Engineer: This site on a Deltaproteobacteria DUF86 domain-containing protein mixes greasy side chains with charged and polar ones across helices and loops. How does an antibody Fv satisfy both kinds?

Target: MLIIREDQMEVLGNYMLNKFENALVTHLNLYFPEKCEAMGESGVREMIRHGIAQAKSYGIVIEYQVSRYINLMFMLGKDFDTDSALPWASEILLNSSFEGTFAKIETLCRAADTHSK

Starting Fv: VH: DVQLQESGPSLVKPSQTLSLTCSVTGDSITKGQWSWIRKFPGNRLEYMGFVLYNGKTNYNPSLKSRISITRDTSKNQYYLDLNSVTTEDTATYYCANSVLKYWGQGTLVTVSA VL: DIVLTQSPATLSVTPGNSVSLSCRASQSVDLLLHWYQQKSHESPRLLIKYASQRVSGIPSRFSGSGSGTDFTLSINSVETEDFGMYFCQQGFGSTITFGGGTKLEIK

Here is the predicted structure of the unmutated complex.
Amino acid sequence: MLIIREDQMEVLGNYMLNKFENALVTHLNLYFPEKCEAMGESGVREMIRHGIAQAKSYGIVIEYQVSRYINLMFMLGKDFDTDSALPWASEILLNSSFEGTFAKIETLCRAADTHSK
Amino acid sequence: DVQLQESGPSLVKPSQTLSLTCSVTGDSITKGQWSWIRKFPGNRLEYMGFVLYNGKTNYNPSLKSRISITRDTSKNQYYLDLNSVTTEDTATYYCANSVLKYWGQGTLVTVSA
Amino acid sequence: DIVLTQSPATLSVTPGNSVSLSCRASQSVDLLLHWYQQKSHESPRLLIKYASQRVSGIPSRFSGSGSGTDFTLSINSVETEDFGMYFCQQGFGSTITFGGGTKLEIK
Repeated sequence: MLIIREDQMEVLGNYMLNKFENALVTHLNLYFPEKCEAMGESGVREMIRHGIAQAKSYGIVIEYQVSRYINLMFMLGKDFDTDSALPWASEILLNSSFEGTFAKIETLCRAADTHSK
Repeated sequence: DVQLQESGPSLVKPSQTLSLTCSVTGDSITKGQWSWIRKFPGNRLEYMGFVLYNGKTNYNPSLKSRISITRDTSKNQYYLDLNSVTTEDTATYYCANSVLKYWGQGTLVTVSA
Repeated sequence: DIVLTQSPATLSVTPGNSVSLSCRASQSVDLLLHWYQQKSHESPRLLIKYASQRVSGIPSRFSGSGSGTDFTLSINSVETEDFGMYFCQQGFGSTITFGGGTKLEIK
């Protein structure tokens, strides 16, 4: 599993984006090998880039939190954030009253874990 | 700050389409989630559906064949159309935003012959 | 659909006493359970979101607890302005649903 410590959180720039993307490809192949094989490396990288852009639209820009967002895409689908069958995803992501994005991501991941049971 | 106001007819005949407008001030409907809820006689609430900032919708399956929620971002308004109404659709209709914090005042719509 | 069962249907209380209102879900909704108050001739007002998070401007006498299937709204030292209907609502299922409500009335 890719471990990005919270105390090392960085805003993604172009140079760091390539490094982050490469680390995520390795992580995603380890934890979602069948999905990664089915879509191929270029497909995995497109999913990562989509996830980075979409997470940023919700204010999620710290690498650790972005990596968790992308894991949810692989668990639930590319567009889980607006999936009509998962109304909790948009509700949580659009909720401005969370104290920072850490609580929002934790709530989102908890709901996803409960959904997958 | 954020205010929502329902408008539309108070009386609709059976088999017609109920059409309501929610006018939003103090925030943009190009952000967030915009909902319709109704309250029946006897104080039962039903969540009808929502439209998201990107135009995607979620509809209550009991209404899915009859309901449409649309928007006009240039007017900052979103709409409810409920087709083929019956007297069982008589209710107070509310518009509301995300996690239902801001509600309109509600409009009573009576369906009768 | 996830069914929310609220109990009691009616709760009579003397102002100054404390009460607890129950909401039970037919299956887990995690923390995605919200509480609303609706007084006569008013729109619903959101009190508590995500089981326990009091909304800004709601008096501290209101509190929420629970997770999964069993949730409680507590009102400490009920005031005369608190009488009315109380609803729970879940946002976890693909169909968003409300409970049937609890009427809080003067004893």

Analyst: At the start, the heavy chain meets target T82, S84 and S90, while the light chain covers W88, F98 and R110. Both reach E91. Numbering is sequential along each chain, and all structures and outcomes here are computed, not measured.

Engineer: Compare heavy V99T/light D30K with the starting design: which binds more tightly?

Analyst: The starting design, by a wide predicted margin. Heavy V99 in CDR-H3 packs against target E91, and light D30 in CDR-L1 forms a salt bridge with R110. The mutant adds polarity to the first and reverses the charge of the second, but has no reliable pose to explain the loss.

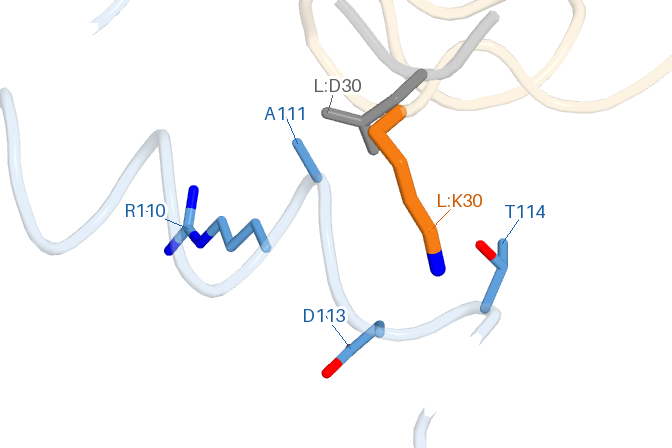
Light D30K near target R110 and T114, with the old side chain gray, the new orange and the target blue, as in all close-ups. Each close-up shows one of several predicted models, with close polar atoms joined by dashes; a bond that most other predictions lack is treated as absent in the text.

Engineer: What's the verdict on light D30K/K49E?

Analyst: Very favourable in the prediction, making this the best design so far. K30 gives up the salt bridge and only grazes target R110, A111 and D113. Framework position 49 trades a hydrogen bond to S97 for one to N95. Reversing both charges may suit the surface better, though neither swap is isolated. D30K is evidently tolerable here, which casts suspicion on heavy V99T.

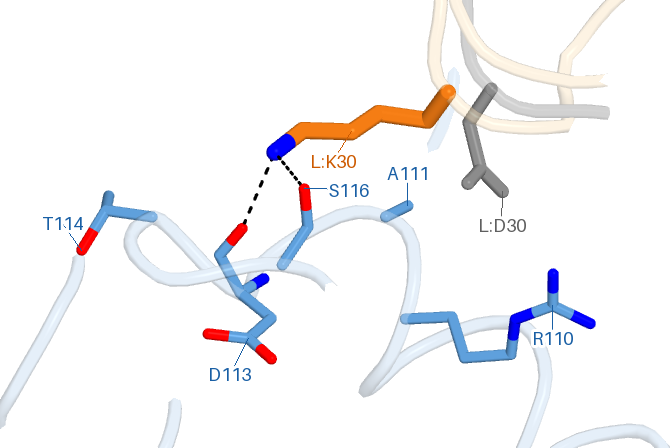
Light D30K near target R110, A111 and D113.

Engineer: Does heavy N58Q/light S94N strengthen the hold on the target?

Analyst: No, predicted binding gets much weaker. Heavy N58 in CDR-H2 hydrogen-bonds to the backbone of target S84, and light S94 in CDR-L3 lies against A85. Longer side chains might crowd that loop, but the mutant's pose is too uncertain to tell.

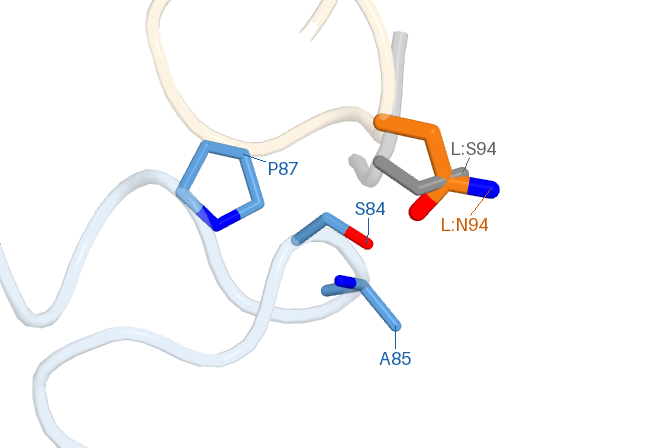
Light S94N near target S84, A85 and P87.

Engineer: Which binds more tightly, heavy F50V/V99T or the best design so far?

Analyst: The best design so far is predicted to win easily. Heavy F50 in CDR-H2 rests on target P87, and V99 now rests on N95. Both swaps reduce nonpolar surface, a plausible cost, though no dependable pose emerges.

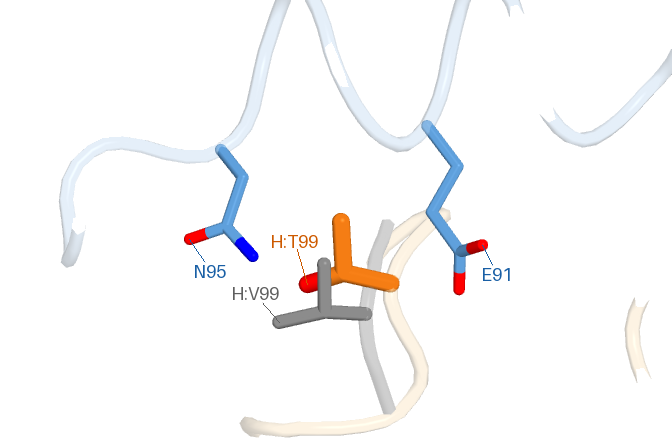
Heavy V99T, laid onto the earlier design's pose, near target E91 and N95.

Engineer: What's the verdict on light Y50F/F92R?

Analyst: Unfavourable, with weaker predicted binding. In CDR-L2, F50 keeps tyrosine's packing on target I92, F98 and T107 but lacks the hydroxyl that bonds to N95. In CDR-L3, R92 puts a charge beside nonpolar W88 and A111, touching them as lightly as phenylalanine does. Either could hurt.

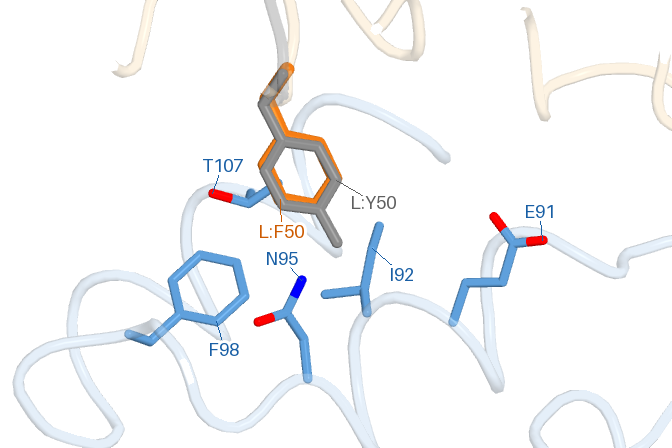
Light Y50F near target I92, N95, F98 and T107.

Engineer: Does heavy G32N/light T95P strengthen binding?

Analyst: Yes, in the model, and both swaps carry forward. Heavy 32 in CDR-H1 only brushes target L94 before and after, and light 95 in CDR-L3 makes no lasting contact. Elsewhere, heavy K56 gains a hydrogen bond to the T82 backbone and light G91 a backbone bond with W88, while some packing on A85, P87 and S90 goes. Replacing glycine and adding proline both restrict a backbone, so loop shape may be responsible.

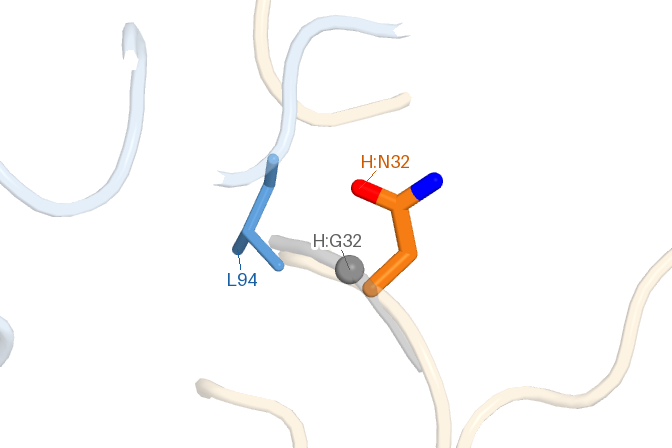
Heavy G32N near target L94.

Engineer: How does heavy N32I/light F92L compare with that new best?

Analyst: Its predicted binding is far weaker. Heavy I32 now packs on target L94, and light L92 stays on W88, as F92 does. However, heavy K56 loses its packing on T82 and heavy V99 on E91. Added hydrophobic contact in one spot may unsettle others.

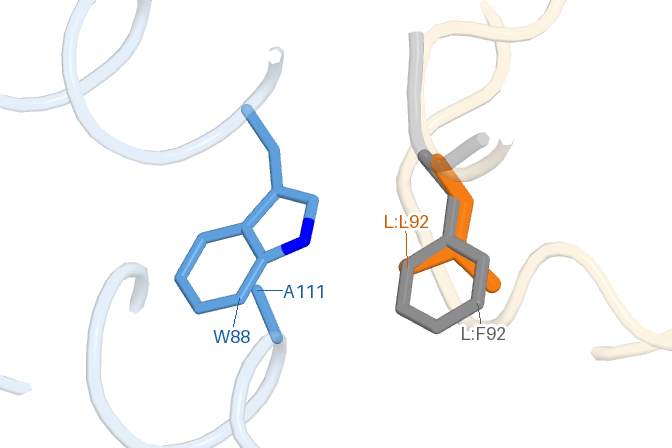
Light F92L near target W88 and A111.

Engineer: What's the verdict on light G91S/S94Y?

Analyst: Neutral. Predicted binding is about unchanged, so neither swap is kept. In CDR-L3, S91 preserves the backbone bond with target W88 and adds a hydrogen bond to E91, while Y94 packs on A85, which serine only skims. The extra contacts bring no net gain.

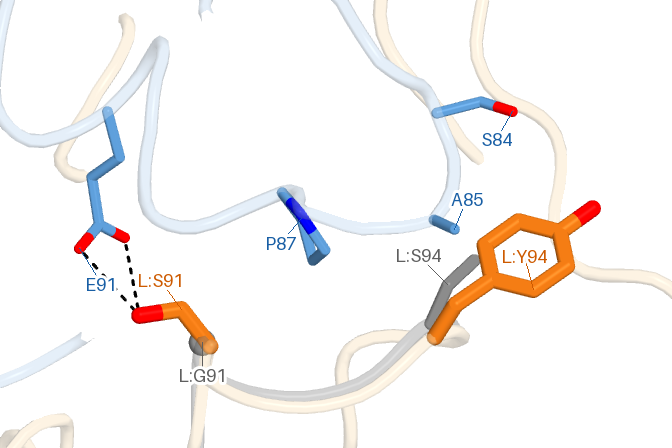
Light G91S/S94Y near target A85, P87 and E91.

Engineer: Does heavy V99T/light Y50Q tighten the hold?

Analyst: No, computed binding drops sharply. Heavy T99 keeps valine's contact with target N95 but loses E91. Light Q50 loses tyrosine's bond to N95 and its packing on I92, F98 and T107, probably because a flexible amide cannot replace a broad ring. Every mutant containing V99T has fared badly, though always with another swap present.

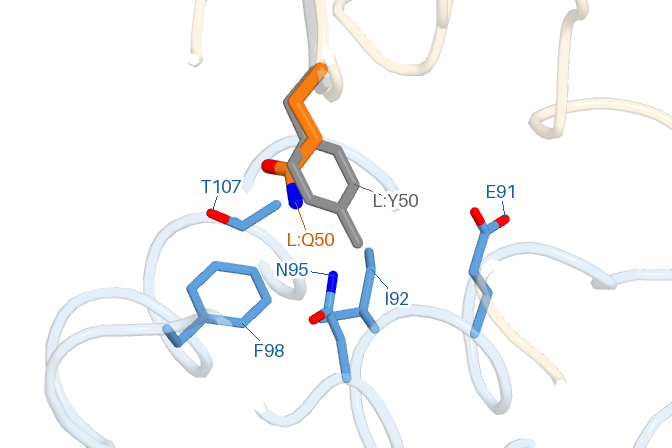
Light Y50Q near target I92, N95, F98 and T107.

Engineer: Compare heavy N54K/light G91W with the best design so far: which binds better?

Analyst: The best design so far, by a large computed margin. Heavy 54 in CDR-H2 shifts from grazing target T82 to grazing Q54. Light W91 keeps the backbone bond with W88 and packs on P87 and E91, but light F92 comes off W88. The bulky indole may displace its neighbour, although the lysine could also contribute.

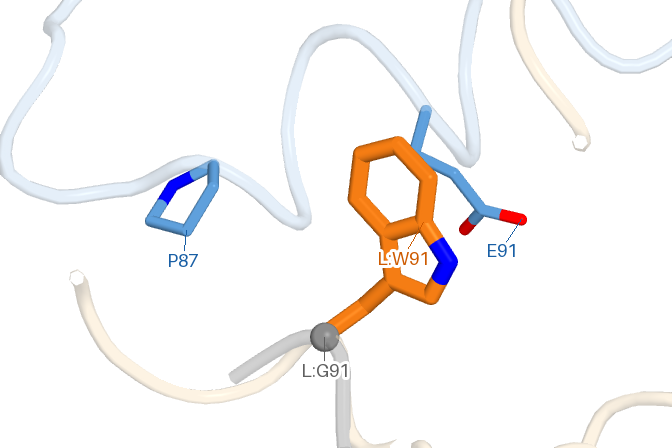
Light G91W near target P87 and E91.

Engineer: What's the verdict on light L32I/G91S?

Analyst: Favourable: predicted binding improves, and this becomes the best design so far. I32 in CDR-L1 packs on target W88 and A111, just as leucine does. S91 again hydrogen-bonds to E91, now joined by light Y50, while light H34 gains packing there. Hydroxyl donors suit a carboxylate, but G91S was neutral alongside S94Y, so the credit stays with the pair.

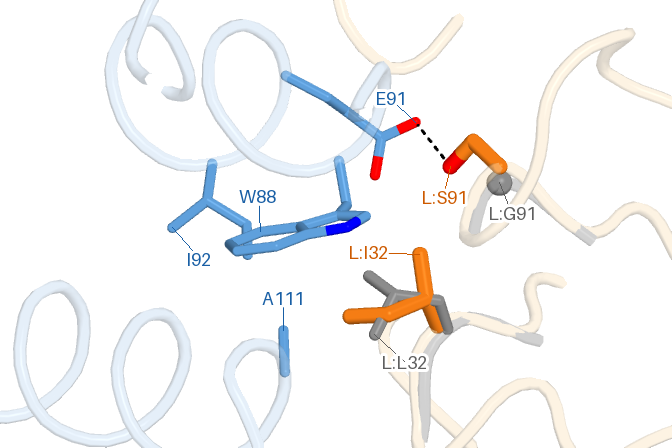
Light L32I/G91S near target W88, E91 and A111.

Engineer: Does heavy S98T/light K30R strengthen binding?

Analyst: No, predicted binding stays roughly where it was, and neither is kept. Heavy T98 in CDR-H3 packs on target E91 and L94, which serine hardly reaches. Light R30 lies against D113 as lysine does, so either positive side chain seems acceptable beside that acid.

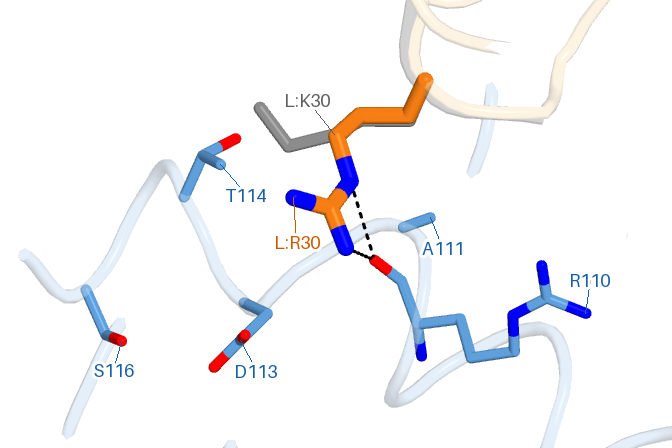
Light K30R near target R110 and D113.

Engineer: Between light H34Y/I96Y and the best design so far, which holds more tightly?

Analyst: The prediction favours the best design so far. Y34 in CDR-L1 preserves histidine's bond and packing with target E91. Y96 in CDR-L3 still packs on P87 and adds a bond to its backbone. Yet light S91 loses its bond to E91, and heavy K56 one to T82, suggesting that the larger rings disturb the fit.

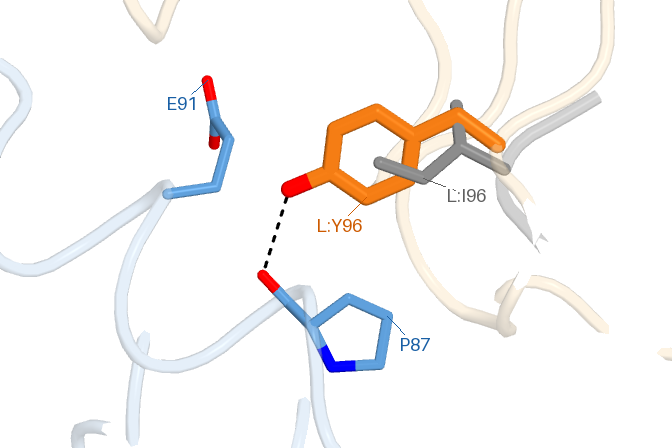
Light I96Y near target P87 and E91.

Engineer: What's the verdict on heavy N58D/light F92Y?

Analyst: Strongly unfavourable, with much weaker modelled binding. Light Y92 still packs on target W88. Heavy D58 bonds to S84 but no longer through its backbone, while heavy K56 loses a bond to T82 and heavy V99 comes off E91. Aspartate lacks asparagine's donor group and brings negative charge toward a loop containing D81 and D83, a possible cause.

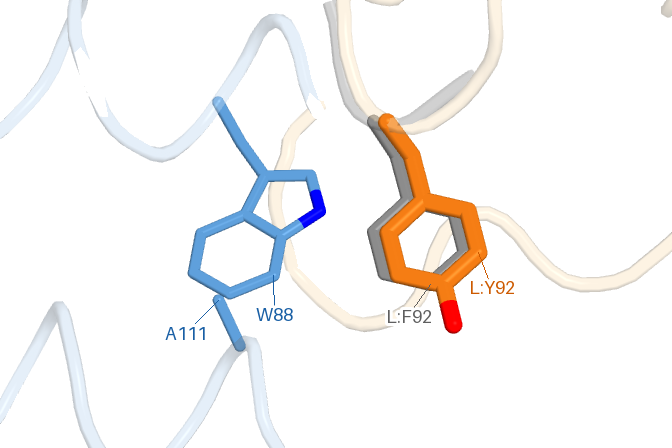
Light F92Y near target W88 and A111.

Engineer: Does light K30L/Y50K strengthen the hold?

Analyst: No, it is predicted to weaken greatly. L30 leaves target D113 for R110 and A111, and light L31 and I32 lose their respective contacts with those residues. K50 bonds to S97 and still touches F98, but gives up tyrosine's bonds to E91 and N95 and its packing on I92 and T107. A thin, charged chain probably covers that patch poorly.

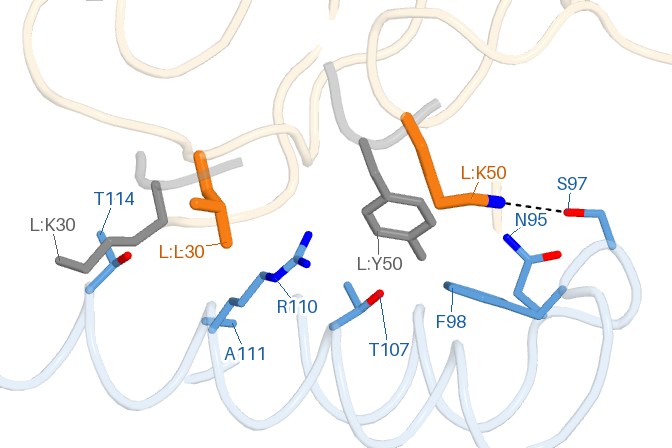
Light K30L/Y50K near target S97, F98, R110 and A111.

Engineer: Which design comes out on top overall?

Analyst: The one carrying heavy G32N and light D30K/L32I/K49E/G91S/T95P. It has a confidently modelled interface and is predicted to bind far better than the start.

Final Fv: VH: DVQLQESGPSLVKPSQTLSLTCSVTGDSITKNQWSWIRKFPGNRLEYMGFVLYNGKTNYNPSLKSRISITRDTSKNQYYLDLNSVTTEDTATYYCANSVLKYWGQGTLVTVSA VL: DIVLTQSPATLSVTPGNSVSLSCRASQSVKLILHWYQQKSHESPRLLIEYASQRVSGIPSRFSGSGSGTDFTLSINSVETEDFGMYFCQQSFGSPITFGGGTKLEIK

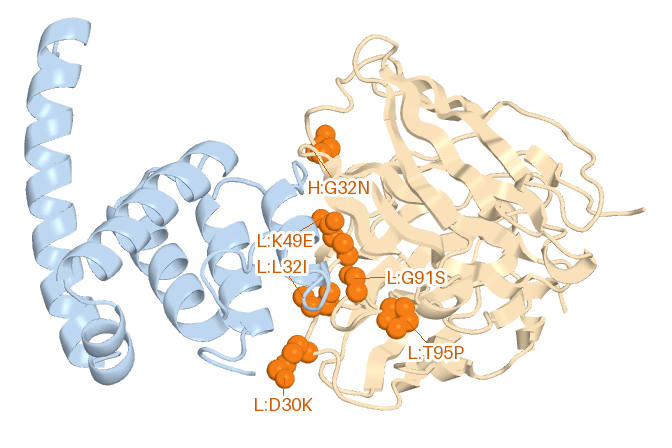
The final complex, with the target pale blue, the binder pale orange and side chains that differ from the start as orange spheres.

Engineer: So what does this target want from a binder?

Analyst: The predictions favour hydrogen-bonding partners around target E91, supplied by light H34, Y50 and S91, and nonpolar cover for W88 and P87 from light I32, F92 and I96. Light 50 suits tyrosine, whose ring covers I92, F98 and T107 while its hydroxyl also reaches N95. They favour a positive light 30 beside D113 together with an acidic light 49 at N95, and heavy N32 together with light P95.

On the heavy chain, they favour keeping K56 and N58 bonded to the T82–S84 loop and V99 against E91 and N95. Q33 and Y53 bond to S90 and Y58 but are untested.

Since swaps come in pairs, the cautions are inferences: avoid threonine at heavy 99, a longer or acidic heavy 58, replacing light Y50 or F92, and bulky rings at light 34, 91 or 96. A new contact seems to be worth little if it costs established ones.